# Redesigning a minibinder against dihydrofolate reductase

The target is a bacterial dihydrofolate reductase.

Target sequence: MPEIVAIAAVARNGVIGAGGAIPWHVPGDLPRFKRLTKGHVLIMGRKTYESIGRPLPGRSTIVITRNPAWGADGVEVVGSVDRAITRAQQIDPDGPVFIAGGGDIYRAALVRTDRLEITEVDLAPRGDATFPAIDADQWVQTGRDDDHDGFAWVSYTRRV

Starting binder sequence: MTVEEKAKKIVEKEIKKGNNVIDPIFEKFLKEYPEYSGKKISDEVYFLAVKIFSKIWIDLYLN

Every structure and binding effect described here is predicted by computation, not measured.

Step 1. Y46L and F53Y replace two aromatic residues in binder helix 3. Y46 lies against target R126 and hydrogen-bonds to its backbone, while F53 covers target P23, W24 and H25. The pair is predicted to weaken binding greatly, so the starting design remains the incumbent. Y53 keeps its neighbours, but L46 cannot form the hydrogen bond, and binder D43 loses its salt bridge to target R126. The missing hydroxyl at position 46 is a plausible cause, although Y53 may contribute.

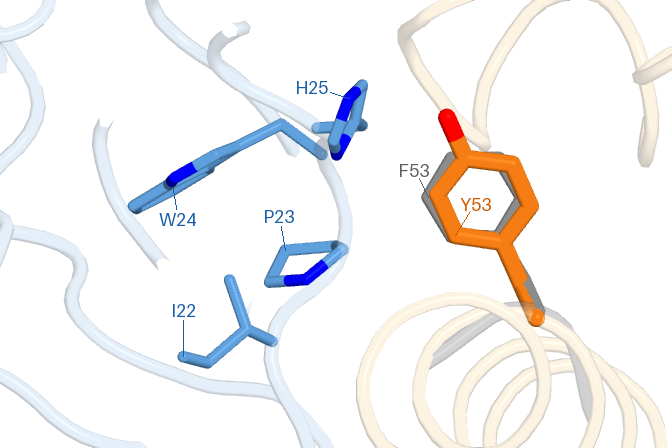
F53Y beside target I22, P23, W24 and H25, with the old side chain gray, the new one orange and target residues blue. Throughout, dashed lines are the polar contacts of just the one model drawn; a bond that most other predictions lack is treated as absent in the text.

Step 2. K51P and N63P introduce prolines. In helix 3, K51 grazes target A21; at the binder's C-terminus, N63 hydrogen-bonds to target K34. Predicted binding is essentially unchanged, and neither swap is kept. P51 rests on target A21, P63 loses the hydrogen bonds, and binder F53 slips off target H25. The terminal hydrogen bonds seem dispensable, unless opposing effects cancel.

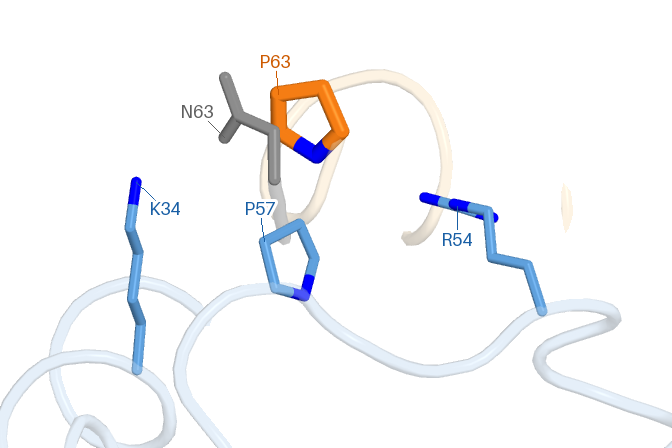
N63P near target K34, R54 and P57.

Step 3. K8L replaces a helix 1 lysine that has no lasting contact with the target. The swap is predicted to be neutral and is dropped. Leucine also stays clear of the interface, which probably explains the result.

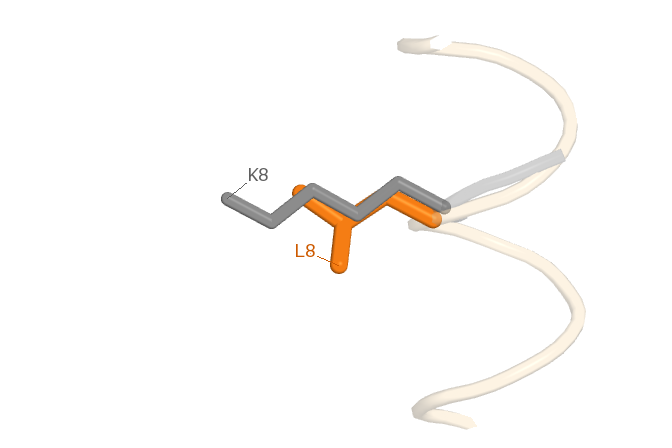
K8L, with no target residue close enough to show.

Step 4. F47I changes a helix 3 residue whose ring touches target A18, G19 and D128. The variant outperforms the incumbent in silico and replaces it. Isoleucine retains A18 and G19 but gives up D128, while binder D23 now meets target P125 and binder K51 meets target G19. A smaller side chain may let the surrounding residues settle closer.

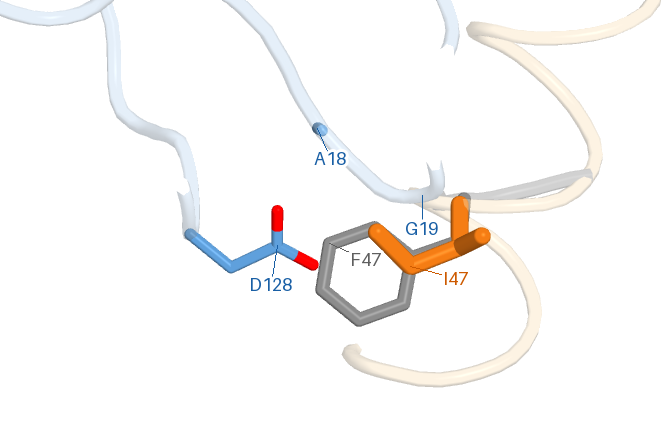
F47I beside target A18, G19 and D128.

Step 5. D23E and K51E lengthen an acid in helix 2 and reverse a charge in helix 3. D23 touches target P125 and hydrogen-bonds to the backbone of target R126; K51 lies against target G19 and A21. Predicted binding is reduced, and both swaps are discarded. E23 preserves its contacts, whereas E51 only skims its partners. This points toward position 51, though the effects are not separated.

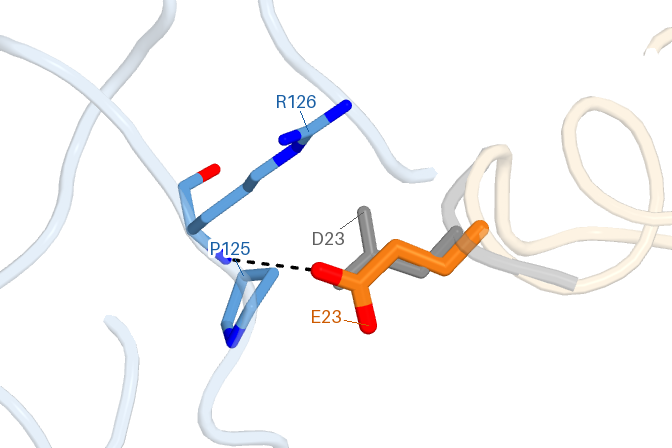
D23E beside target P125 and R126.

Step 6. L62I alters the binder's terminal loop, where leucine nestles among target L30, F33, K34 and L56 and its backbone hydrogen-bonds to target R54. The swap is predicted to diminish binding, so leucine stays. Isoleucine touches target R54, L56 and P57, losing the other contacts and the hydrogen bond. Branching nearer the backbone probably fits this largely hydrophobic pocket less well.

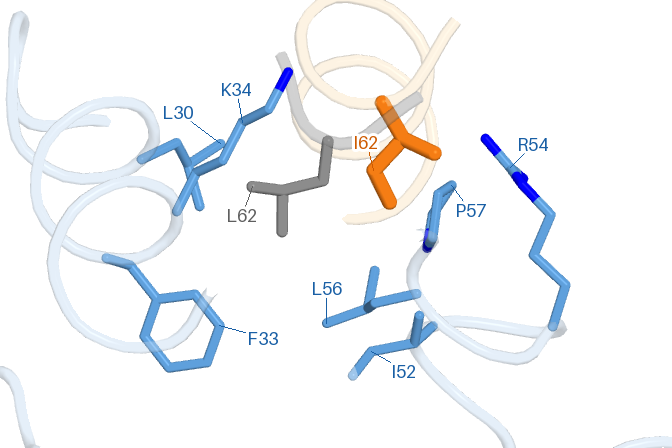
L62I among target L30, F33, K34, R54, L56 and P57.

Step 7. I58V shortens a helix 3 side chain that leans on target I52. The change is predicted to be neutral and is not adopted. Valine still reaches I52, suggesting that either branched hydrocarbon suffices.

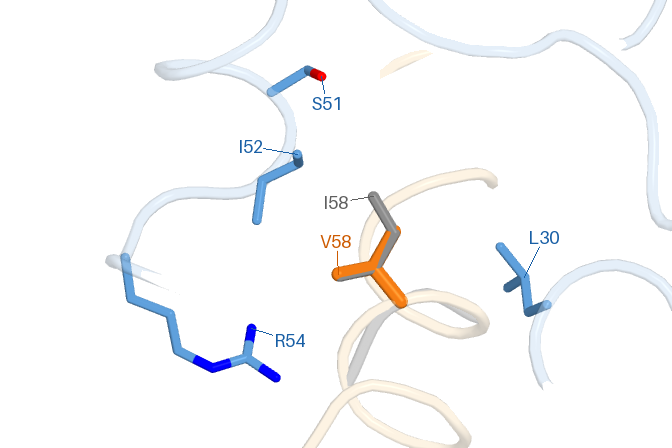
I58V near target L30, S51, I52 and R54.

Step 8. D43V replaces the helix 3 aspartate that forms a salt bridge with target R126. Predicted binding is about the same, and the incumbent stands. Valine makes no persistent target contact, and binder I47 loses touch with target G19. The salt bridge appears to add little, perhaps because water competes for both charges.

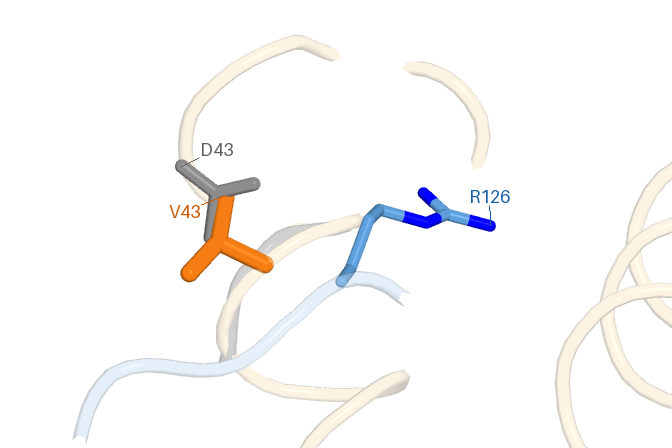
D43V near target R126.

Step 9. V21M and L62I modify two binder loops. V21 touches target L123, and L62 occupies the pocket lined by target L30, F33, K34 and L56. The combination is predicted to be strongly deleterious and is rejected. M21 reaches target P125 as well as L123, but I62 retains only F33 and L56 and lacks the hydrogen bond to target R54. The penalty exceeds that of L62I alone, so methionine may add a cost that its contacts do not explain.

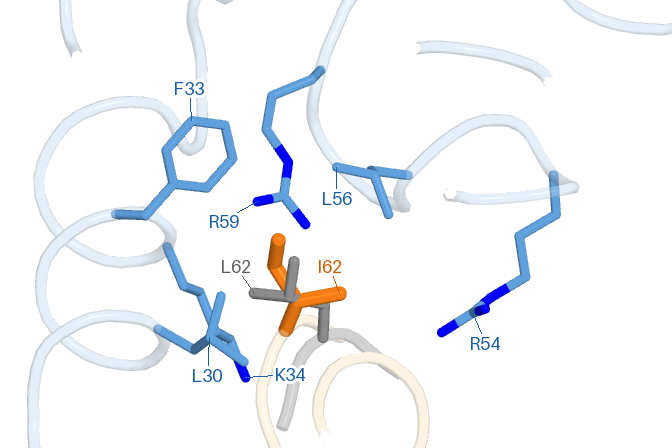
L62I among target L30, F33, K34, R54, L56 and R59.

Step 10. Y46M replaces the helix 3 tyrosine that rests on target R126 and hydrogen-bonds to its backbone. The variant underperforms in silico, and tyrosine is retained. Methionine still touches R126, but neither it nor binder D23 now bonds to that backbone. Both leucine and methionine preserve contact without the hydrogen bond, which suggests that hydrophobic bulk alone is insufficient here.

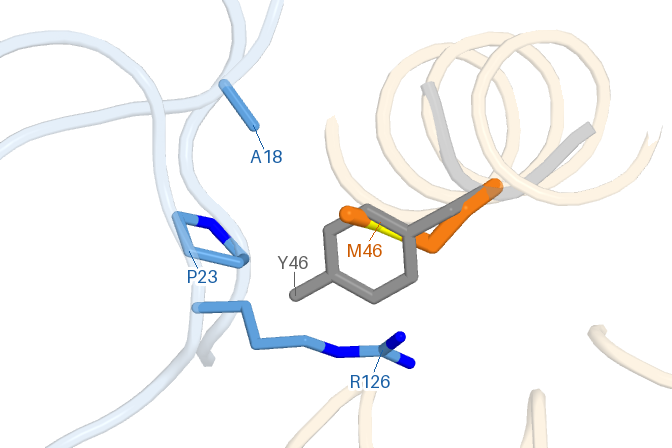
Y46M near target A18, P23 and R126.

Step 11. L62Y puts an aromatic ring where the terminal loop's leucine meets target L30, F33, K34 and L56. Predicted binding is sharply reduced, and the incumbent holds. Tyrosine keeps only L56. Although binder Y61 gains target K34, binder D23 and S54 lose hydrogen bonds to the target backbone, and binder K55 leaves target I52. The ring is probably too large for the pocket and displaces the binder.

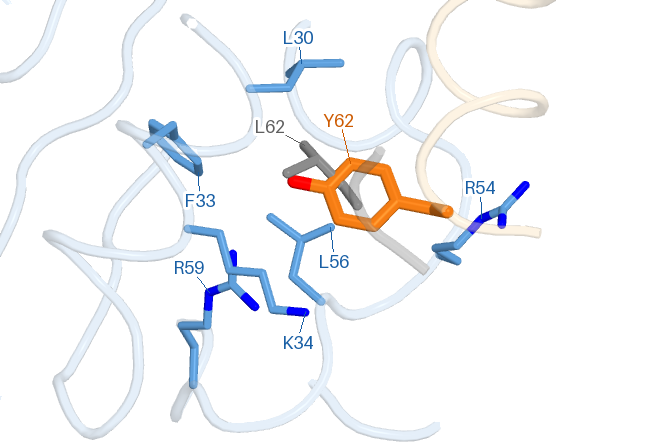
L62Y among target L30, F33, K34, R54, L56 and R59.

Step 12. D43S substitutes a small polar residue for the helix 3 aspartate paired with target R126. It is predicted to be neutral and is set aside. Serine, like valine, has no stable target partner, reinforcing the inference that this salt bridge is optional.

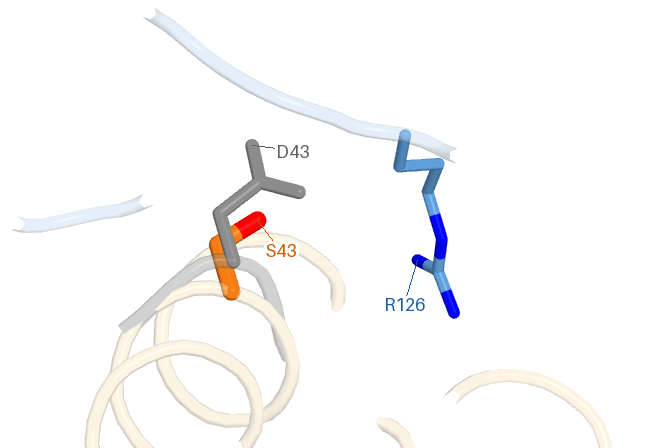
D43S near target R126.

Step 13. I22M and E27D both fall in binder helix 2. I22 touches target P23 and shares a backbone-to-backbone hydrogen bond with it, while E27 has no regular target contact. Together they are predicted to boost binding and join F47I in the incumbent. M22 keeps the same interactions and D27 remains off the interface. Binder I47 loses target G19, and binder S54 loses its hydrogen bond to target I22. These contacts do not explain the gain, and neither swap can be credited alone.

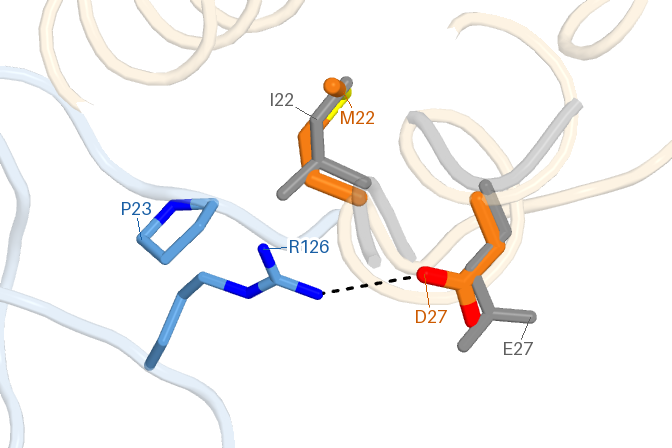
I22M and E27D with target P23 and R126.

Step 14. N20S changes a binder loop residue that lies against target H25, their backbones joined by a hydrogen bond. Predicted binding is effectively unchanged, so asparagine remains. Serine preserves both interactions, presumably because the pairing depends mainly on the backbone.

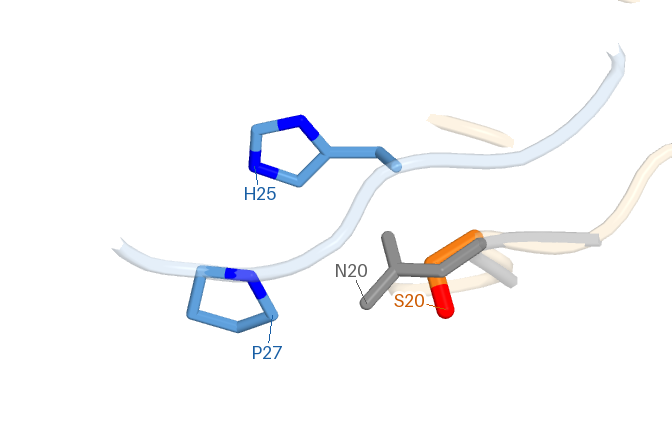
N20S beside target H25 and P27.

Step 15. I47T places a polar side chain where the helix 3 isoleucine touches target A18. The variant roughly matches the incumbent in silico and is not kept. Threonine only brushes target A18, G19 and D128. The benefit of F47I therefore probably owes more to removing the ring than to isoleucine's own contacts.

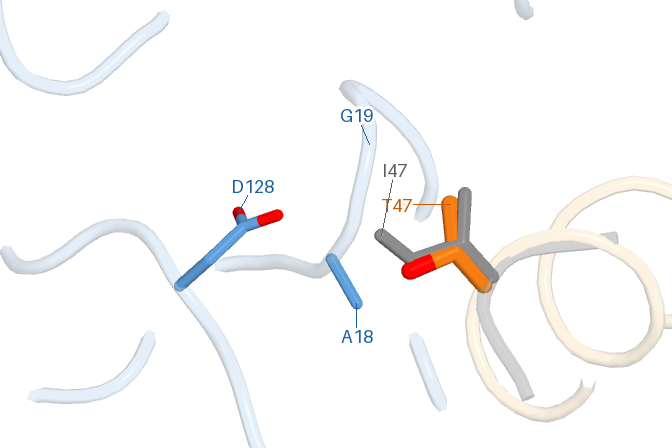
I47T near target A18, G19 and D128.

Step 16. K55R replaces a helix 3 lysine that touches target I52 and sits near the positive charge of target R54. The swap is predicted to be neutral, leaving the incumbent in place. Arginine retains I52 and adds hydrogen bonds to the backbone of target E50 and S51. The cost of ordering and desolvating a long side chain may offset these bonds.

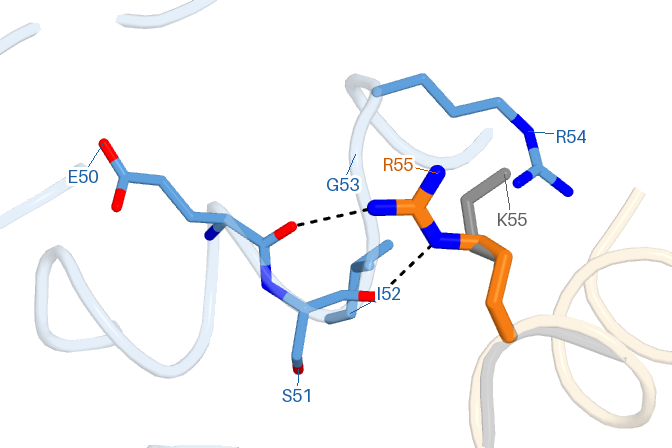
K55R near target E50, S51, I52, G53 and R54.

The best design overall carries I22M, E27D and F47I. It outperforms the starting binder in silico by a wide margin, and its interface is modelled with confidence.

Final binder sequence: MTVEEKAKKIVEKEIKKGNNVMDPIFDKFLKEYPEYSGKKISDEVYILAVKIFSKIWIDLYLN

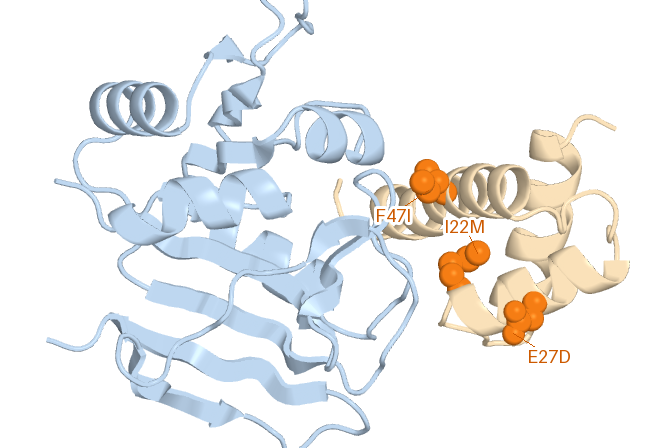
The final complex, with the target pale blue, the binder pale orange and the side chains changed by I22M, E27D and F47I as orange spheres.

The predictions favor leucine at binder position 62, in the pocket formed by target L30, F33, K34 and L56, and tyrosine at 46, hydrogen-bonded to the backbone of target R126. They also favor a compact side chain at 47, beside target A18, and binder M22 and D27 as a pair.

In the model, binder positions 20 and 22 pair their backbones with target H25 and P23. Binder V50 and the aromatic F53, W57 and Y61 cover the target surface around P23 to H25, and binder D59 forms a salt bridge with target R54, though none of these five is varied alone. Binder positions 8, 20, 43, 55 and 58 tolerate the swaps tried.

The predictions argue against isoleucine or tyrosine at 62, a side chain at 46 that loses the hydrogen bond, and phenylalanine at 47. They also disfavor D23E with K51E, and V21M with L62I. On this target, side-chain fit appears to count for more than simply adding contacts.